# Mutating an antibody Fv against a Nocardia HTH protein

The target is an HTH iclR-type domain-containing protein from Nocardia donostiensis, possibly just one domain of it.

Target sequence: MAASISIDTRGPIQPPASCIGRVAGVVEAIRGRDAAVTLTDIADRTGLPRSTVHRMLEQMVTVGWVRRRGLRYVIGPALQ

The starting binder is an antibody Fv: VH: EVKLVESGPELKKPGETVKISCKASGFTFTDYNMNWVKQAPGKGLKWMGWIYADDGETTYADDFKGRFAFSLETSASTAYLQINNLKNEDTATYFCARDASPAIPEMYWGQGTTLTVSS VL: DIVMTQAPATLSVTPGDRVSLSCRASQSIDDLLYWYQQKSHESPRLLLKYASELLSGIPSRFSGSGSGSDFTLTINSVEPEDVGMYYCQNLWSDTMTFGGGTKLEIK

Here is the predicted structure of the unmutated complex.
């Protein structure tokens, strides 16, 4: 819906306008980092709650988009 | 079929060294963290740390920095826990556990290795 | 340094009882908490994710509640096979932290 895309975006937190937008935000919070990033870093960067980010990351691990290194994350083979 | 098979029970004396193995099969070994968890007799689970099988990066919980070393033999799909200068309080069951994967959405545990350290 | 405190240390119950096991975190961890069951001489088995999400294959008599720092695992009608240790696990930090466990036993 094009009209529903005009979401009020105040400050660093992007409203979760779509599932794709939230997924893209999480991927960008990890991509381009020199080291594996923590859940805290991803949640801070995306403005999403830690539990929301953790659930998303778990699903992304399942499809190979993200890999765990301990409780930290790197881009997985399916996105490289 | 995913399997984690740990080495058999160990009986040791204080001051000795033990090396516990955890042989993996049924999955791509280098894709996962391998965790080690200690459980003293009648006590709870205590996470010791992890090793990432791809590059051997390790993290140790504070209580396990020092005498404890994780290592790998990637060609044999095997993770190792070495405990140096054994003490009586090292008596415990030691589990290896692989992180969740697309095929197994929860952590997968080995059967545990019982270590007894006594004079 | 998140400390997970479980209570009671031991529960002695009769089959059919409704029981509640407590887990408290030393700070808010939202719902980033898993529950495990460990039967005697077995490896731990994951029961619930995110405080309340029951895993496939786990009996529906198990349920979880709580958010923040106070969490409860409930077994609606205890069965003899439920005997064992129950652990909560913190997922908020980059280290694993388990509670001390609650032993469930049959009178």
């Amino acid at each position: 819906m094009a009209a529903s895309i005009s979401i009020d975006t105040r400050g660093p937190i992007q409203p979760p306008a779509s599932c794709i937008g939230r997924v893209a935000g999480v991927v960008e919070a990890i991509r381009g980092r020199d080291a594996a990033v923590t859940l805290t870093d991803i949640a801070d960067r995306t403005g999403l709650p830690r539990s929301t980010v953790h659930r998303m990351l778990e699903q992304m691990v399942t499809v190979g988009w993200v890999r765990r290194r301990g409780l930290r994350y790197v881009i997985g083979p399916a996105l490289q | 079929e995913v399997k984690l098979v740990e080495s058999g029970p160990e009986l040791k004396k204080p001051g000795e060294t033990v090396k516990i193995s955890c042989k993996a099969s049924g999955f791509t070994f280098t894709d996962y963290n391998m965790n080690w968890v200690k459980q003293a007799p009648g006590k709870g689970l205590k996470w010791m740390g992890w090793i990432y099988a791809d590059d051997g990066e390790t993290t140790y919980a504070d209580d396990f920095k020092g005498r404890f070393a994780f290592s790998l033999e990637t060609s044999a799909s095997t993770a190792y826990l070495q405990i140096n200068n054994l003490k009586n309080e090292d008596t415990a069951t030691y589990f290896c556990a692989r992180d969740a994967s697309p095929a197994i959405p929860e952590m997968y545990w080995g059967q545990g290795t019982t270590l007894t350290v006594s004079s | 340094d998140i400390v997970m405190t479980q209570a009671p240390a031991t529960l002695s119950v009769t089959p059919g009882d409704r029981v509640s096991l407590s887990c408290r975190a030393s700070q808010s961890i939202d719902d980033l908490l898993y529950w495990y069951q460990q039967k005697s001489h077995e490896s731990p088995r994951l029961l619930l994710k995110y405080a309340s999400e029951l895993l496939s294959g786990i009996p529906s008599r198990f349920s979880g509640s709580g958010s923040g720092s106070d969490f409860t695992l409930t077994i609606n009608s205890v069965e003899p096979e439920d005997v064992g240790m129950y652990y909560c696990q913190n997922l908020w930090s980059d280290t694993m932290t388990f509670g001390g466990g609650t032993k469930l036993e049959i009178k």

The site spans target helices (including Thr40, Arg50, Ser51, His54 and Arg55), strands (Arg67, Arg68, Arg69 and Arg72) and adjoining loops. Binder residues are marked heavy-chain or light-chain, and unmarked residues are the target's. Numbering runs sequentially along each chain. Every structure and binding effect described here is predicted by computation, not measured.

Each variant is compared with the template, the best design up to that point.

1. Is heavy-chain p.Ser101Thr likely to harm binding? Yes, it is predicted to be harmful. This CDR-H3 serine has no stable contact with the target, and the threonine variant cannot be placed reliably, so the contacts do not explain the loss.

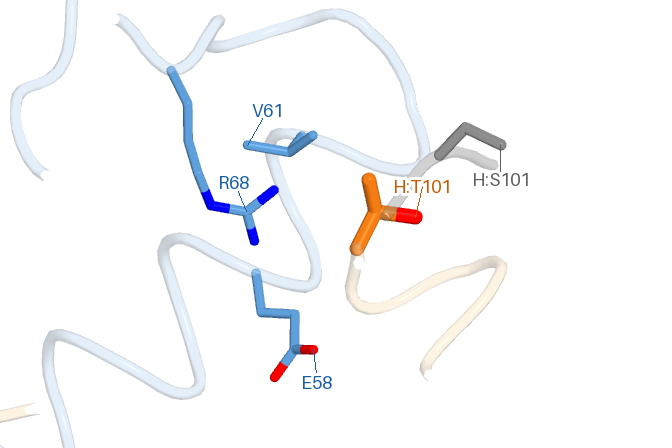
Heavy-chain p.Ser101Thr, overlaid on the template's pose near Glu58, Val61 and Arg68, with the old side chain gray, the new one orange and target residues blue. Each close-up shows one of several predicted models, with close polar atoms joined by dashes; the description keeps to bonds found in a majority of the models.

2. Would light-chain p.Asp30Glu hurt the binder's grip? No, it is expected to improve it. The CDR-L1 aspartate only grazes Ser51. Glutamate rests against Pro49 and Ser51 and hydrogen-bonds to the Ser51 side chain and the backbone of Arg50 and Ser51. Its extra methylene probably brings the carboxylate within reach of the helix's start, where exposed amides welcome negative charge. This variant becomes the template.

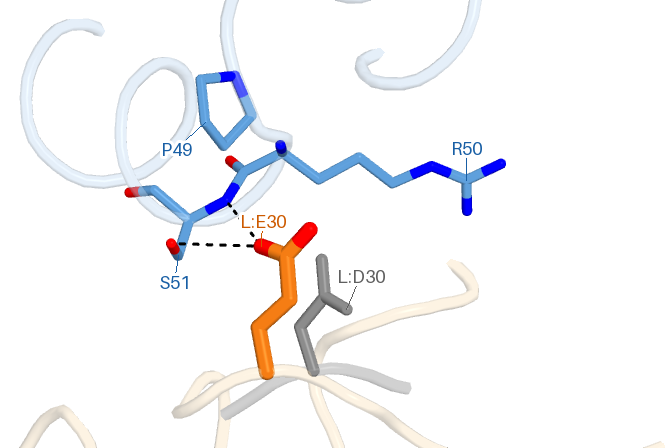
Light-chain p.Asp30Glu with Pro49, Arg50 and Ser51.

3. Do light-chain p.Glu53Gly and p.Leu91Glu together strengthen or weaken the complex? They weaken the modelled complex. In CDR-L2, glycine gives up a salt bridge to Arg55. In CDR-L3, glutamate hydrogen-bonds to His54, where leucine only brushes Leu39 and His54. Heavy-chain Asn33 gains packing against Gly70, while heavy-chain Tyr52 loses a hydrogen bond to Arg67. The missing salt bridge is a plausible cause, but this variant does not separate the mutations.

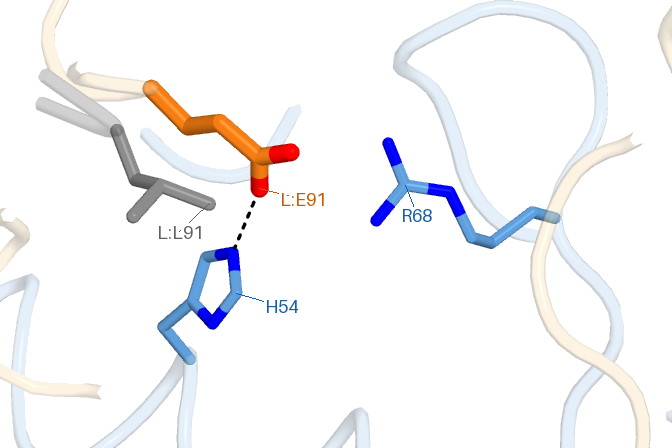
Light-chain p.Leu91Glu with His54 and Arg68.

4. Does binding survive heavy-chain p.Tyr32His intact? Yes, predicted binding is about the same. Neither ring makes a lasting target contact from this CDR-H1 position, which probably explains the tolerance. The template keeps tyrosine.

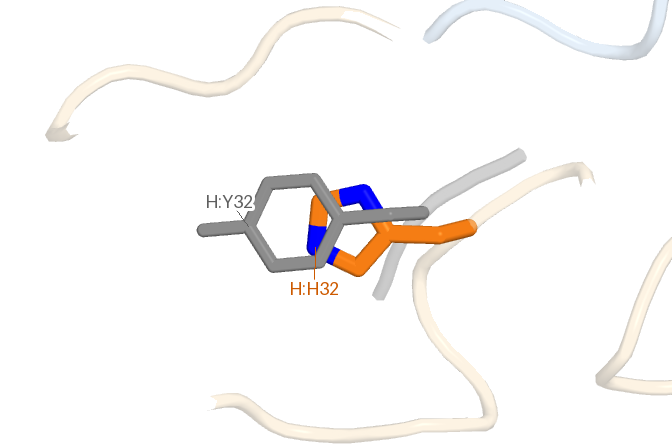
Heavy-chain p.Tyr32His, with no target residue near enough to draw.

5. Suppose you need a binder at least as good as the template. Does light-chain p.Tyr50Arg clear that bar? No, it is predicted to fall far short. The CDR-L2 tyrosine lies against His54 and Arg55, hydrogen-bonding to the former and to the latter's backbone. The arginine variant has no dependable modelled position, so its contacts are unknown. Losing the ring and hydroxyl while adding positive charge near Arg55 may be responsible.

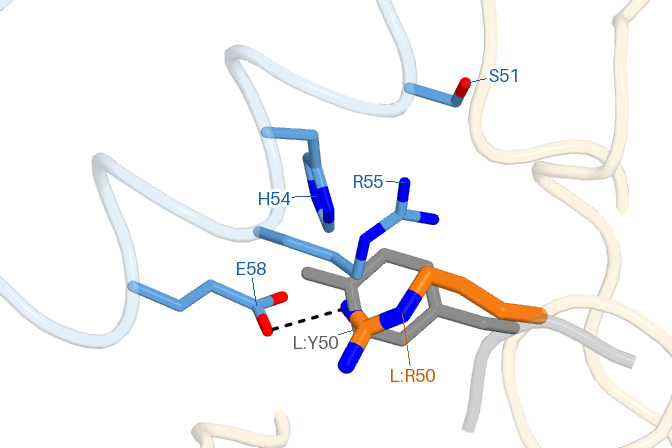
Light-chain p.Tyr50Arg with Ser51, His54, Arg55 and Glu58.

6. How would heavy-chain p.Asn33Asp with light-chain p.Trp92Asp, p.Ser93Asp and p.Met96Val change the interaction? They are predicted to strengthen it. In CDR-L3, light-chain Asp92 replaces tryptophan's packing and backbone hydrogen bond to Arg50 with a salt bridge. Light-chain Asp93, unlike the unengaged serine, also pairs with Arg50, sits against Thr38 and Thr40, and hydrogen-bonds to Thr40's side chain and backbone. Light-chain Val96 just reaches Leu71, where methionine has no stable contact. In CDR-H1, heavy-chain Asp33 turns glancing contacts into packing against Arg69 and a hydrogen bond to Gly70's backbone. Elsewhere, light-chain Asp94 gains a salt bridge to Arg72, and heavy-chain Tyr52 trades its Arg67 hydrogen bond for contact with Gly70. Added acids plausibly suit this arginine-rich surface, though no single mutation can claim the gain. All four enter the template.

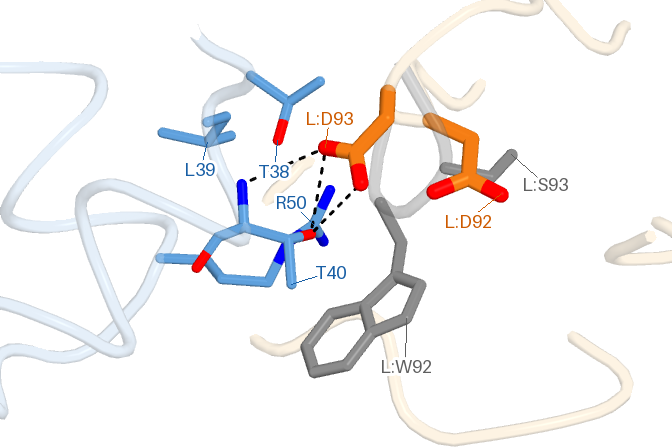
Light-chain p.Ser93Asp and p.Trp92Asp with Thr38, Leu39, Thr40 and Arg50, the old binder overlaid on the new pose.

7. Are heavy-chain p.Asp55Arg and light-chain p.Tyr34Asp likely to be harmful together? Yes, predicted binding is far weaker. The first removes a CDR-H2 salt bridge to Arg69, and the second removes CDR-L1 tyrosine's faint contact with His54. Neither replacement engages the target. Charge reversal near Arg69 looks costly, but either mutation could contribute.

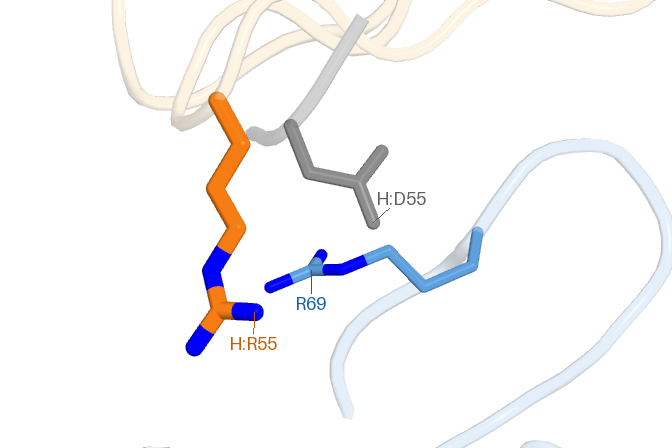
Heavy-chain p.Asp55Arg with Arg69.

8. Would heavy-chain p.Asp54Thr hurt the binder's grip? Yes, it is expected to weaken binding. This CDR-H2 aspartate also forms a salt bridge with Arg69, whereas neutral threonine makes no persistent contact. Heavy-chain Tyr52 loses its packing against Gly70 too. The neighboring acids apparently cannot make up the difference.

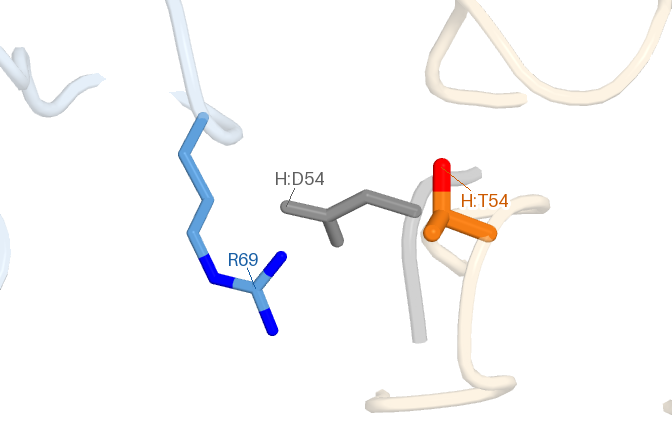
Heavy-chain p.Asp54Thr with Arg69.

9. Do heavy-chain p.Ala100Gly and light-chain p.Asp92Val strengthen or weaken the complex? They are computed to weaken it. The CDR-H3 backbone hydrogen-bonds to Arg68 with either alanine or glycine, but valine forfeits the CDR-L3 aspartate's salt bridge to Arg50. That arginine gains a salt bridge with light-chain Glu30 and a hydrogen bond with light-chain Ser28's backbone, seemingly too little compensation. Lost charge, glycine's flexibility or both may matter.

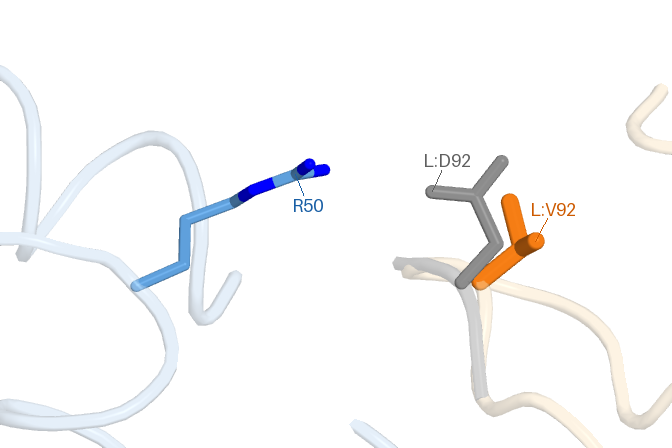
Light-chain p.Asp92Val with Arg50.

10. Does binding survive light-chain p.Asp93Ala intact? No, it is predicted to weaken sharply. Aspartate's packing, hydrogen bonds and salt bridge across Thr38, Thr40 and Arg50 give way to a marginal contact with Leu71. Light-chain Asp94 also loses its bridge to Arg72. Although Arg50 gains contacts with light-chain Glu30 and Asp92, these apparently cannot replace a carboxylate placed to serve both Thr40 and Arg50.

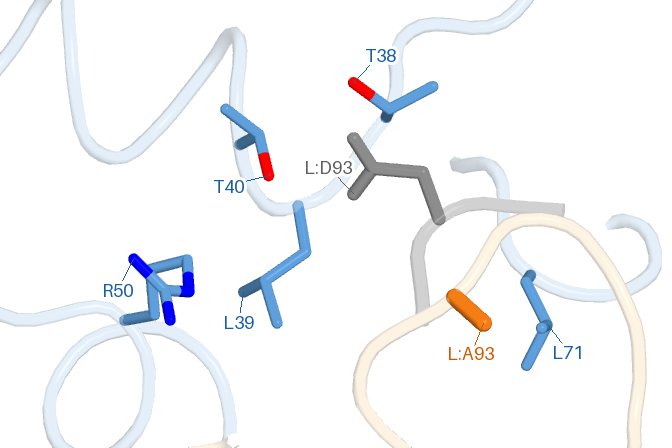
Light-chain p.Asp93Ala with Thr38, Leu39, Thr40, Arg50 and Leu71.

11. Is the heavy-chain p.Glu57Arg variant at least as good as the template? No, its predicted binding falls short. The CDR-H2 glutamate forms a salt bridge with Arg69, while arginine finds no stable partner. This isolated charge reversal supports the inference that Arg69 favors acidic surroundings.

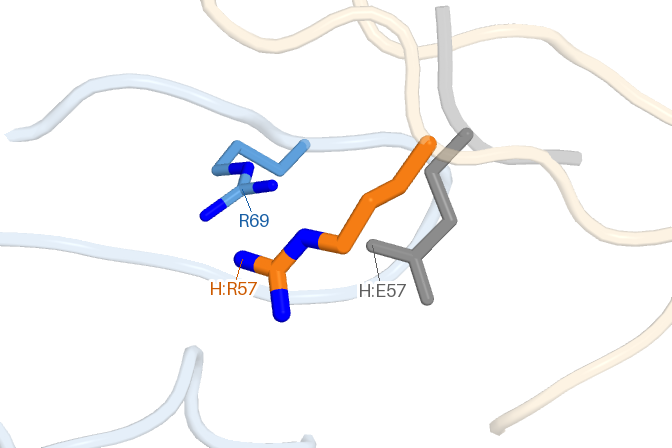
Heavy-chain p.Glu57Arg with Arg69.

12. How would light-chain p.Leu91Glu alone change the interaction? Hardly at all, by prediction. Leucine skims Arg50, His54 and Leu71, whereas glutamate forms a salt bridge with Arg68 and leans on Leu71. The cost of stripping water from the carboxylate may cancel those gains. The result also casts suspicion on light-chain p.Glu53Gly in variant 3, although that template differs. Leucine stays.

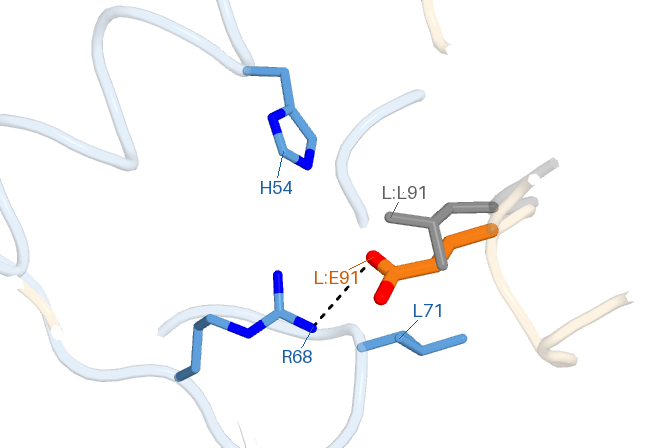
Light-chain p.Leu91Glu with His54, Arg68 and Leu71.

13. Are heavy-chain p.Ser101Thr and light-chain p.Leu91Phe likely to be harmful together? No, they are predicted to be beneficial. Threonine hydrogen-bonds to Arg68, which serine does not, and phenylalanine fits against His54 and Leu71, which leucine scarcely reaches. The larger ring probably fills that space better. Threonine alone fares worse in variant 1, so it may depend on its new surroundings or simply be carried by phenylalanine. Both enter the template.

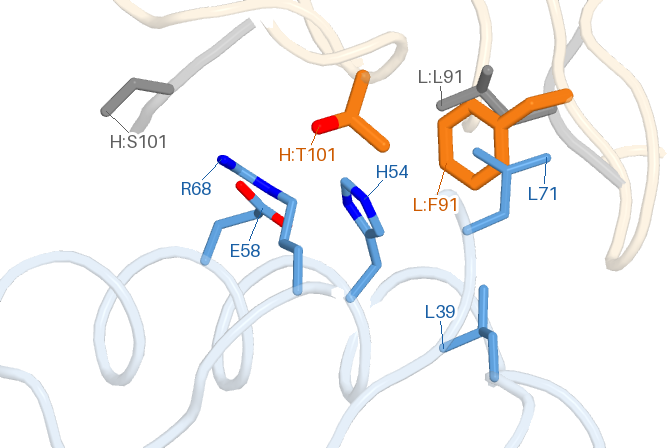
Light-chain p.Leu91Phe and heavy-chain p.Ser101Thr with Leu39, His54, Glu58, Arg68 and Leu71.

14. Would heavy-chain p.Asp55Leu with light-chain p.Leu32Phe hurt the binder's grip? Yes, modelled binding is much weaker. The new CDR-H2 leucine touches Arg69 but cannot keep aspartate's salt bridge, and heavy-chain Glu57 loses its own bridge there. In CDR-L1, phenylalanine retains contact with Ser51 and His54 but exchanges Arg50 for Leu39. Light-chain Glu30 loses its Arg50 packing and its bond to Ser51's backbone, though light-chain Tyr50 gains hydrogen bonds to Glu58 and Arg55's backbone. Lost charge pairing and crowding by the ring may both contribute.

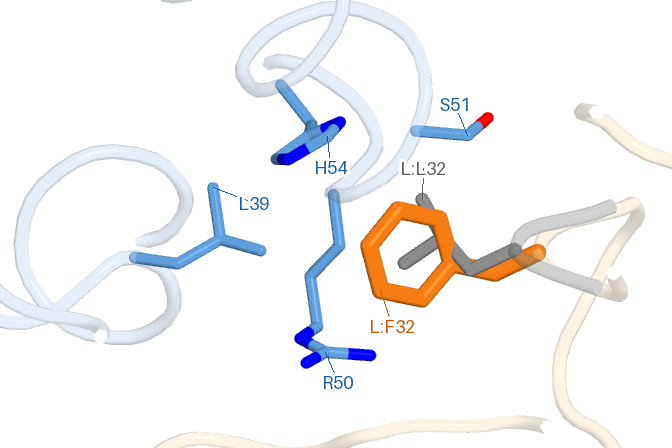
Light-chain p.Leu32Phe with Leu39, Arg50, Ser51 and His54.

15. Does heavy-chain p.Asp31Asn with light-chain p.Tyr34Ser, p.Tyr50Phe and p.Val96Ala strengthen or weaken the complex? The combination is predicted to weaken it greatly. Phenylalanine stays against His54 but lacks tyrosine's hydrogen bond to it and its packing against Arg55. The asparagine, serine and alanine lose slight contacts with Arg67, His54 and Leu71, respectively. Light-chain Asp31 also loses its hydrogen bond to Ser51, and light-chain Asp93 its Thr40 packing and its bond to that residue's backbone. The missing hydroxyl near His54 may matter, but no mutation can be blamed alone.

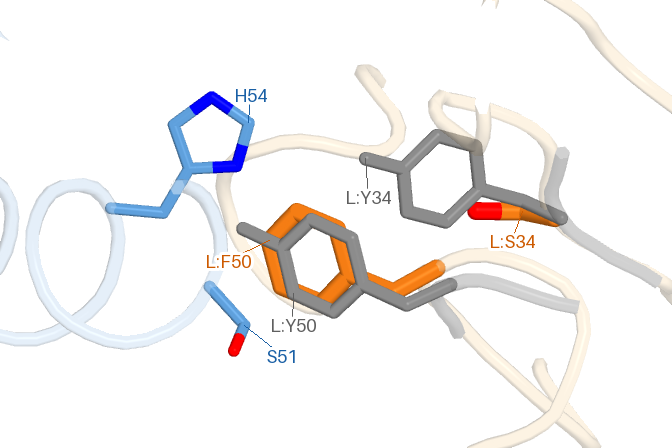
Light-chain p.Tyr50Phe and p.Tyr34Ser with Ser51 and His54, the old binder overlaid on the new pose.

The best design is variant 13, predicted to bind far better than the start, with moderate confidence in its modelled interface. It carries heavy-chain p.Asn33Asp and p.Ser101Thr, plus light-chain p.Asp30Glu, p.Leu91Phe, p.Trp92Asp, p.Ser93Asp and p.Met96Val.

Final sequence: VH: EVKLVESGPELKKPGETVKISCKASGFTFTDYDMNWVKQAPGKGLKWMGWIYADDGETTYADDFKGRFAFSLETSASTAYLQINNLKNEDTATYFCARDATPAIPEMYWGQGTTLTVSS VL: DIVMTQAPATLSVTPGDRVSLSCRASQSIEDLLYWYQQKSHESPRLLLKYASELLSGIPSRFSGSGSGSDFTLTINSVEPEDVGMYYCQNFDDDTVTFGGGTKLEIK

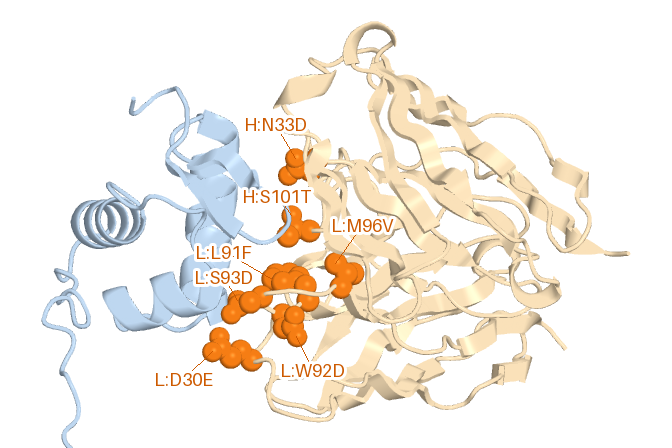
The final complex, with the target pale blue, the binder pale orange and side chains that differ from the start as orange spheres.

The predictions favor well-placed acids against this basic surface. Single mutations make the clearest case for light-chain Glu30 at Arg50 and Ser51, light-chain Asp93 at Thr40 and Arg50, and heavy-chain Asp54 and Glu57 at Arg69. Combined mutations suggest keeping heavy-chain Asp55 at Arg69 and light-chain Glu53 and Asp92 as well. Around His54, the predictions favor light-chain Tyr50's ring and hydroxyl and, less certainly, aromatic light-chain Phe91 and medium-sized light-chain Leu32. They argue against shortening light-chain Glu30, neutralizing these acids, or introducing arginine opposite Arg55 or Arg69.